# Designing a minibinder against a MarR family regulator from Knoellia

An arginine side chain is a long, partly greasy stalk with a positive charge at its tip. At this site on a MarR family transcriptional regulator from Knoellia, several arginines lie on helices around a loop of leucine, aspartate, valine and proline. A binder must therefore accommodate charge, nonpolar surface and exposed backbone all at once.

Target sequence: MGNEKQVDAGREQVDTDAFLRSVARLHRLATRNAANLDVPPAQMRLLALVSDLGPARIGDLAEADHSSQPTMTTQVQRAEAHGWLTRTPDPDDARASLIALSPKGGRQLAAARAARTAAIAPLFAELGPRDAATLNRAVAIVDRLLTNPSPD

The starting design, a 92-residue minibinder, faced the site with two helices and the loop between them: SREREERLERLIEEKKEEFKDMVRSFRNNVENVIEQFGKDVRLARSGSSGELTLEQVKEAFRQDLRFVMRDFRSELREFIADFRDELREILQ

Every structure and outcome here came from computational prediction, and no binding was measured. Each variant was compared with the parent sequence, meaning the best design up to that point.

1. p.Leu43Tyr + p.Phe67Ser + p.Glu78Pro was predicted to impair binding. Binder Phe67 had covered target Pro41, Ala42 and Arg45, whereas serine offered only a hydrogen bond to Arg45. Binder Tyr43 reached target His82 as well as Ala81. Binder Pro78 still touched target Arg28, but proline lacks the backbone NH that a helix needs. Lost nonpolar surface and helix strain were both plausible causes, and the starting design remained the parent sequence.

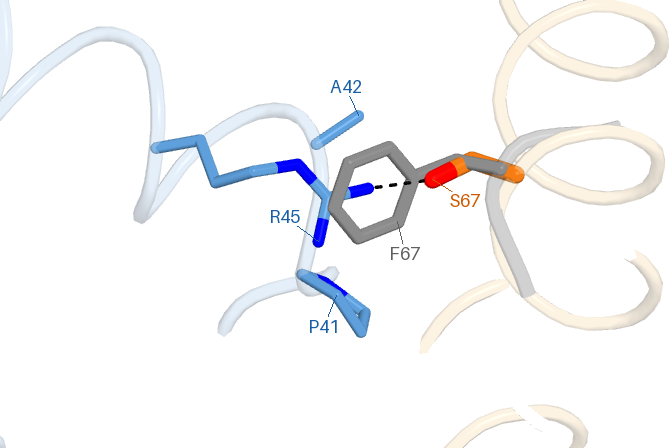
p.Phe67Ser beside target Pro41, Ala42 and Arg45, with the old side chain gray, the new one orange and target residues blue. Dashes in these pictures mark polar contacts in a single prediction; the text follows the consensus of the predictions, so the two can differ.

2. p.Glu78Asp left predicted binding about the same. The glutamate had rested against target Arg28, and the shorter aspartate formed a salt bridge with it, while binder Asp82 paired with target Arg21. Such peripheral ion pairs compete with water, which may explain the lack of benefit. The mutation was not kept.

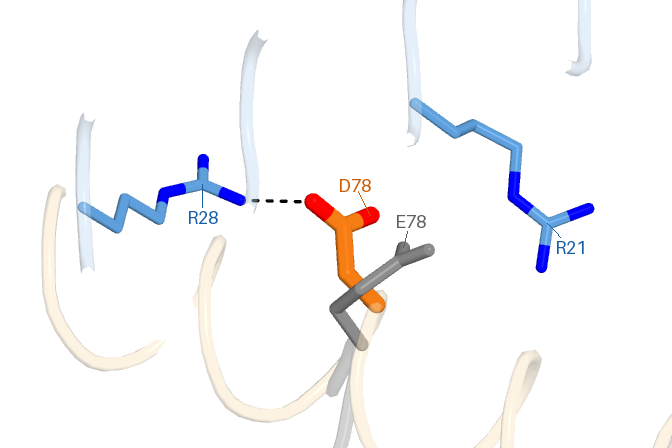
p.Glu78Asp with target Arg21 and Arg28.

3. With p.Phe67Tyr, the modelled interaction was essentially unchanged. The ring still lay across target Pro41, Ala42 and Arg45, and the added hydroxyl found no hydrogen bond partner on the target. Phenylalanine stayed.

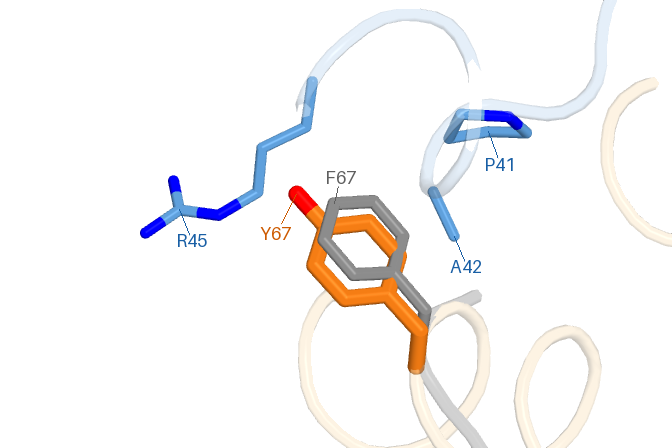
p.Phe67Tyr with target Pro41, Ala42 and Arg45.

4. p.Asn32Arg was predicted to improve binding. Asparagine, on the binder's first helix, had made a hydrogen bond to the backbone of target Leu37. Arginine preserved it and also lay along Leu37 and Val39 in the target loop. Its length probably let it satisfy polar backbone and cover nonpolar surface together. Binder Val33 and Ala60 also gained contact with target Pro40 and Arg78, respectively. This variant became the parent sequence.

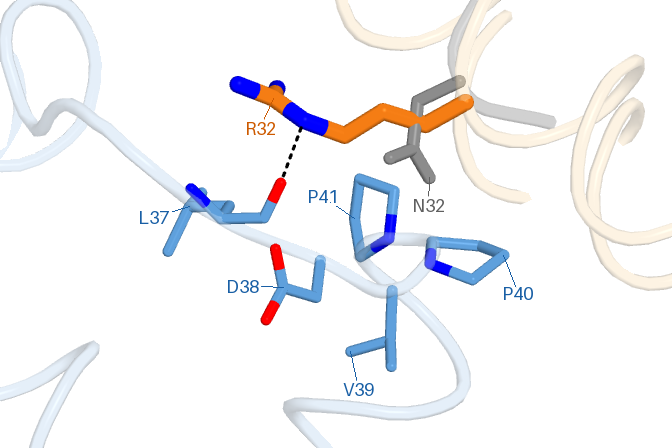
p.Asn32Arg beside the target stretch from Leu37 to Pro41.

5. The p.Ala60Trp variant was predicted to bind much more weakly and was discarded. Tryptophan, on the binder's second helix, touched target Arg78 as alanine had. Elsewhere, however, binder Arg32 lost its hold on target Leu37 and Val39 and met Pro41 instead. The bulky indole probably did not fit between the helices of the two proteins without disturbing how they sat together.

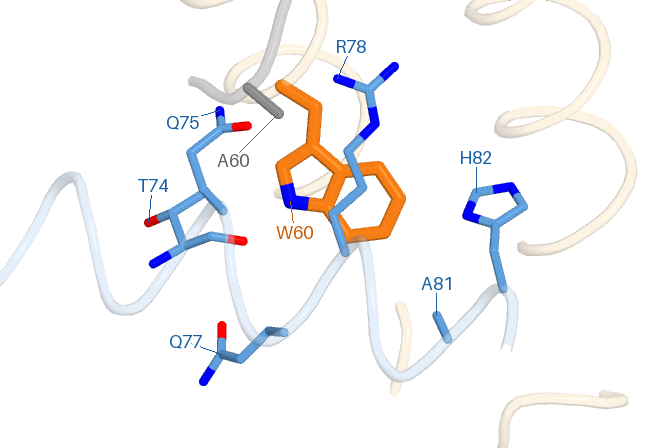
p.Ala60Trp with target Thr74, Gln75, Gln77, Arg78, Ala81 and His82.

6. p.Asp40Ala made the modelled interaction far weaker. The aspartate, on the binder's first helix, had formed a salt bridge with target Arg78 and a hydrogen bond to His82. Alanine made no lasting contact, and neighbouring binder Leu43 came away from target Ala81. A carboxylate serving both polar partners appeared to anchor this end of the interface, and Asp40 was retained.

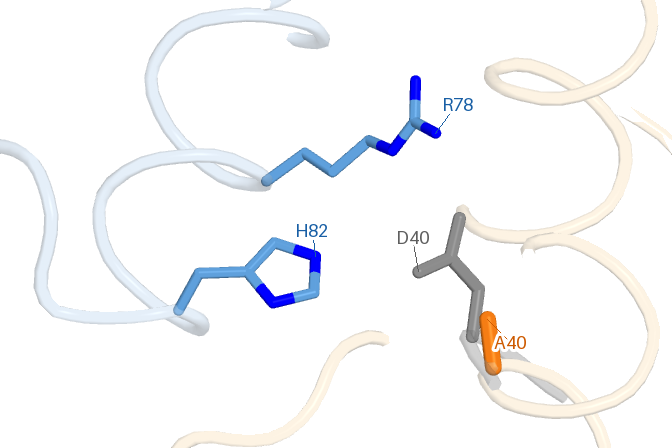
p.Asp40Ala with target Arg78 and His82.

7. p.Arg32His was predicted to impair binding. Histidine kept both the backbone hydrogen bond and the packing at target Leu37 but no longer reached Val39, and binder Val33 left target Pro40. Since the original asparagine had offered that hydrogen bond too, arginine's advantage seemed to lie in its reach along the loop, perhaps helped by its charge. Arginine stayed.

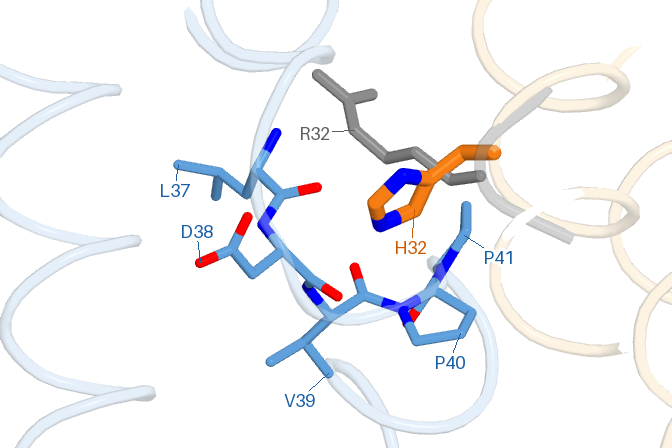
p.Arg32His beside the target stretch from Leu37 to Pro41.

8. Predicted binding held roughly steady with p.Phe67Leu. Leucine covered target Pro41 and Ala42 but fell short of Arg45, while binder Gln36 gained a hydrogen bond to target Gln43. This suggested that nonpolar cover of the proline and alanine mattered more than an aromatic ring. The parent sequence was unchanged.

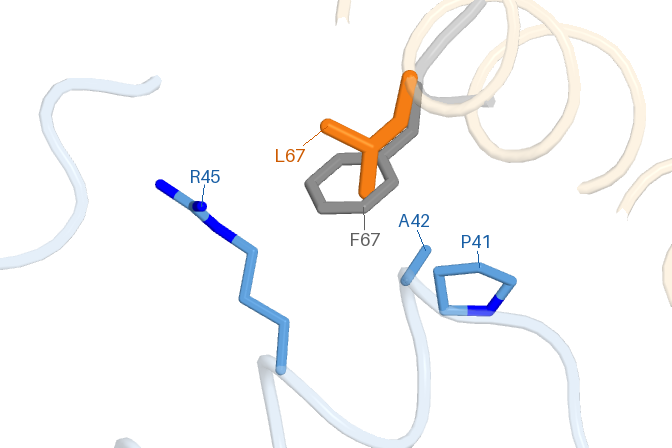
p.Phe67Leu with target Pro41, Ala42 and Arg45.

9. p.Met22Tyr had no clear effect on the modelled interaction. Tyrosine leaned against the target's own Arg32, as methionine had, while binder Glu75 lost its salt bridge to that arginine. Either the ring compensated or the ion pair contributed little. Methionine was retained.

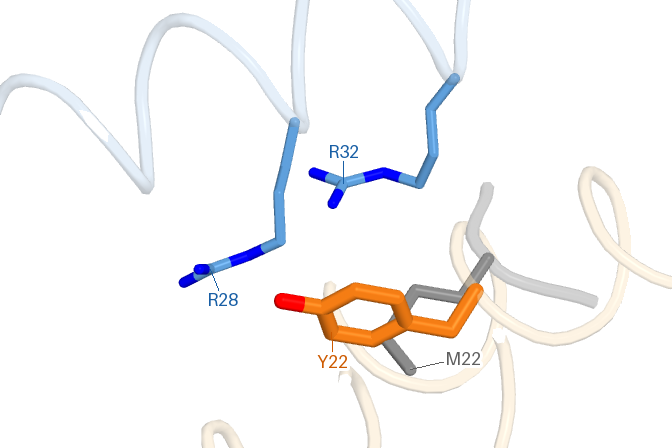
p.Met22Tyr with target Arg28 and Arg32.

10. p.Arg32His + p.Leu43Phe + p.Glu78Leu was predicted to impair binding severely. Binder His32 touched target Leu37 but lost the backbone hydrogen bond and the contact with Val39. Binder Leu78 gave up a salt bridge to target Arg28, which paired with binder Glu18 instead, and binder Phe43 met target Ala81 and His82 much as leucine had. Histidine alone had already been unfavourable, but the further loss could not be assigned to one mutation. None was kept.

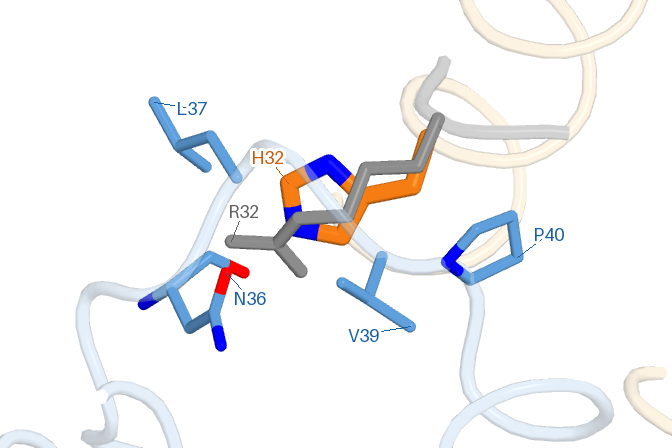
p.Arg32His with target Asn36, Leu37, Val39 and Pro40.

11. The modelled interaction got stronger with p.Asp21Ser + p.Glu35Lys + p.Gln36Gly. The new side chains did little directly: binder position 21 only grazed target Arg32 before and after, and position 35 had no stable contact. Glycine gave up the glutamine's packing against target Pro40 and its hydrogen bond to His82. Meanwhile, binder Arg32 moved its hydrogen bond from the backbone of target Leu37 to that of Val39 and gained contact with Pro40 and Pro41. Removing the glutamine may have let the loop settle closer, although no mutation was tested alone. All three entered the parent sequence.

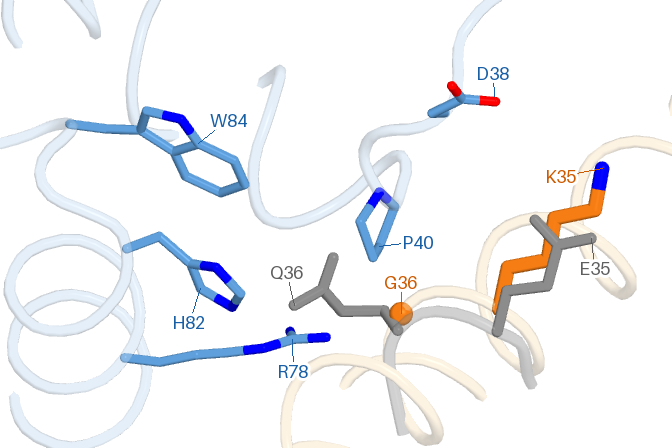
p.Gln36Gly and p.Glu35Lys with target Asp38, Pro40, Arg78, His82 and Trp84.

12. p.Met22Ile + p.Gln63Tyr + p.Phe67Tyr was predicted to bind about as tightly as the parent sequence. Binder Ile22 and Tyr67 kept their predecessors' contacts. Binder Gln63 had touched target Thr71 and Thr74 and hydrogen bonded to Gln75, whereas tyrosine lay against Ala42, Thr71 and Gln75. Binder Asp64 also lost its hydrogen bond to target Gln75. Added packing may have offset the missing polar bonds, and the set was not adopted.

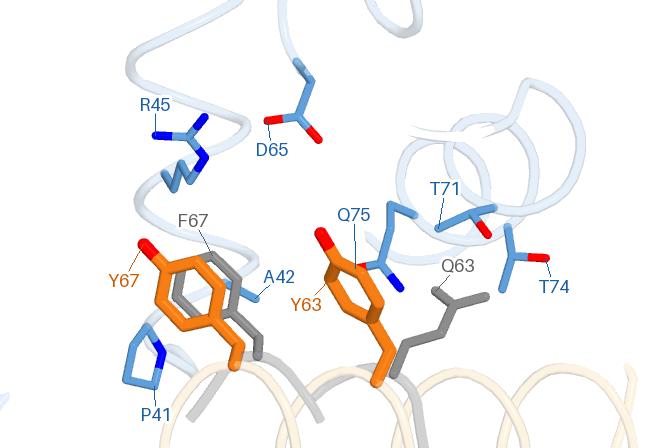
p.Gln63Tyr and p.Phe67Tyr with target Pro41, Ala42, Arg45, Thr71, Thr74 and Gln75.

13. p.Asn29Leu weakened the modelled interaction. Leucine touched target Pro41 just as asparagine had, but binder Val68 lost contact with that proline and binder Arg32 with target Pro40. A nonpolar residue might seem a natural partner for proline, yet the bulkier leucine may have crowded out its neighbours. Asparagine remained.

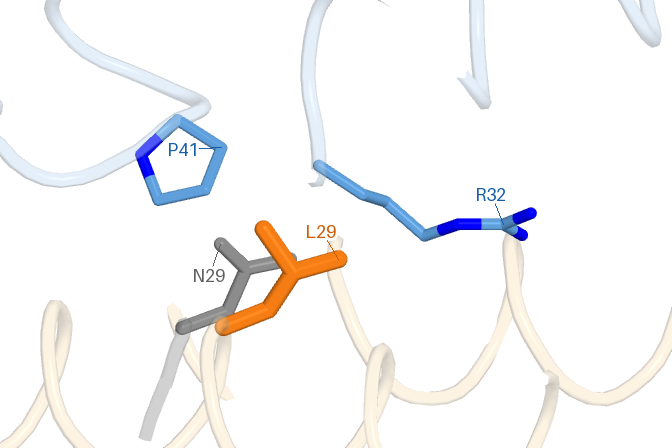
p.Asn29Leu with target Arg32 and Pro41.

14. p.Phe67Tyr, now made on the updated parent sequence, left predicted binding much as it was. Both rings covered target Pro41, Ala42 and Arg45, so the hydroxyl again appeared to be tolerated without being useful. It was not carried forward.

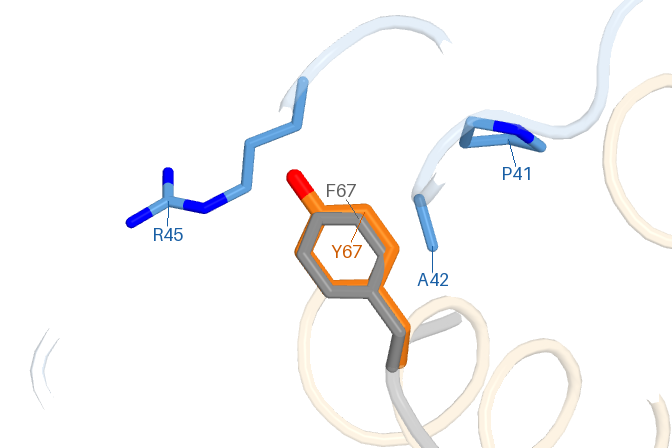
p.Phe67Tyr with target Pro41, Ala42 and Arg45.

15. For p.Val57Ile, the modelled interaction was neither clearly stronger nor weaker. Neither residue, on the binder's second helix, made sustained contact with the target. Binder Arg32 regained a hydrogen bond to the backbone of target Leu37 without evident benefit, and valine stayed.

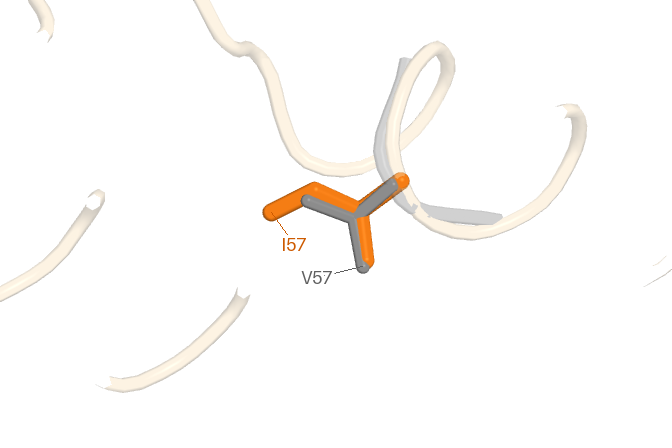
p.Val57Ile, with no target residue close enough to be drawn.

16. p.Met22Ile + p.Gly50Pro + p.Arg73Glu made no appreciable difference to predicted binding. Isoleucine took over methionine's contact with target Arg32. Binder positions 50, in the connecting loop, and 73, on the second helix, did not engage the target before or after, which probably explains why even a charge reversal went unnoticed. The parent sequence stood.

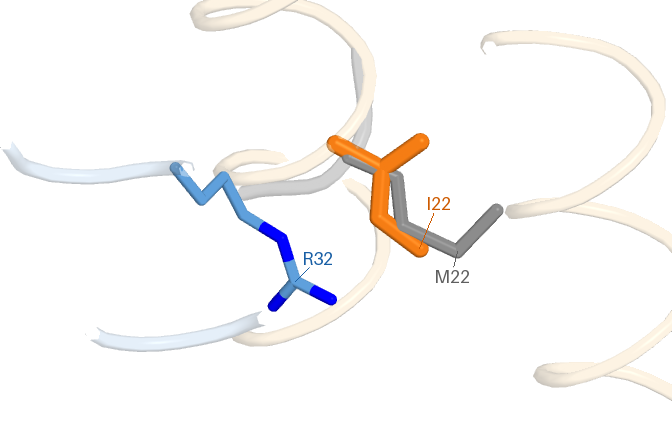
p.Met22Ile with target Arg32.

17. On its own, p.Gly50Pro was predicted to be roughly neutral for binding. Proline restricts a backbone that glycine leaves flexible, but neither residue had a lasting target contact, and the binder loop apparently accepted both. Glycine was kept.

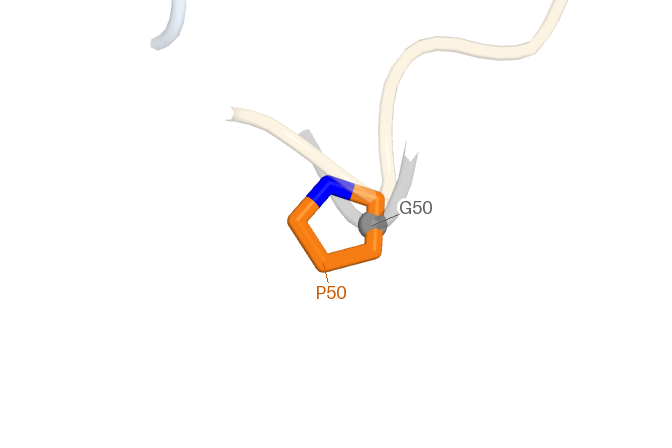
p.Gly50Pro, with no target residue near enough to be shown.

18. p.Gln63Tyr alone left the modelled interaction at about the same strength. The ring again gained target Ala42, stayed against Thr71 and left Thr74, while binder positions 63 and 64 both lost their hydrogen bonds to target Gln75. This looked like an even exchange of polar bonding for packing, and glutamine was retained.

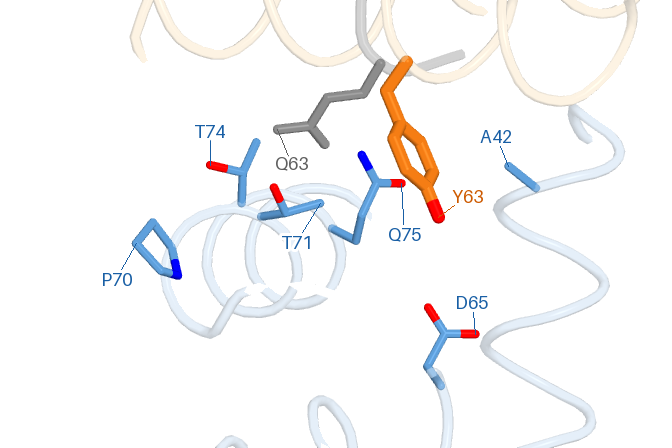
p.Gln63Tyr with target Ala42, Asp65, Pro70, Thr71, Thr74 and Gln75.

The best design overall was variant 11, which carried p.Asp21Ser + p.Asn32Arg + p.Glu35Lys + p.Gln36Gly relative to the start. It was predicted to bind more tightly than the starting design, with a confidently modelled interface.

Final sequence: SREREERLERLIEEKKEEFKSMVRSFRNNVERVIKGFGKDVRLARSGSSGELTLEQVKEAFRQDLRFVMRDFRSELREFIADFRDELREILQ

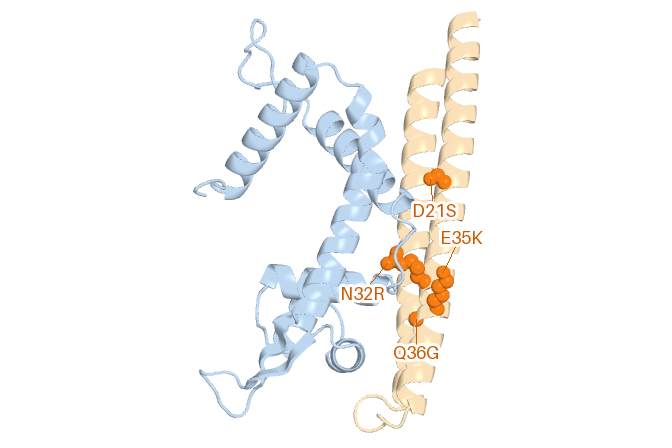
The final complex, with the target pale blue, the binder pale orange and side chains that differ from the start as orange spheres.

For this target, the predictions favored two anchors on the binder's first helix. One was a carboxylate at position 40, engaging target Arg78 and His82. The other was arginine at position 32, long enough to lie along the target's Leu37 to Pro41 stretch while hydrogen bonding to its backbone. Near these anchors, the predictions favored compact residues: alanine at binder position 60 and asparagine at 29. Glycine at 36 was favored only as part of a set with Ser21 and Lys35.

Other binder positions were more forgiving in the models. Position 67 accepted phenylalanine, tyrosine or leucine over target Pro41 and Ala42, position 63 took glutamine or tyrosine beside target Gln75, and position 22 took methionine, isoleucine or tyrosine against target Arg32. Either acid served at position 78, opposite target Arg28.

The predictions argued against removing the charge at binder position 40, shortening the side chain at 32, and placing tryptophan at 60 or leucine at 29. Serine at 67 and proline or leucine at 78 also deserve caution, although they appeared only in unfavourable combinations.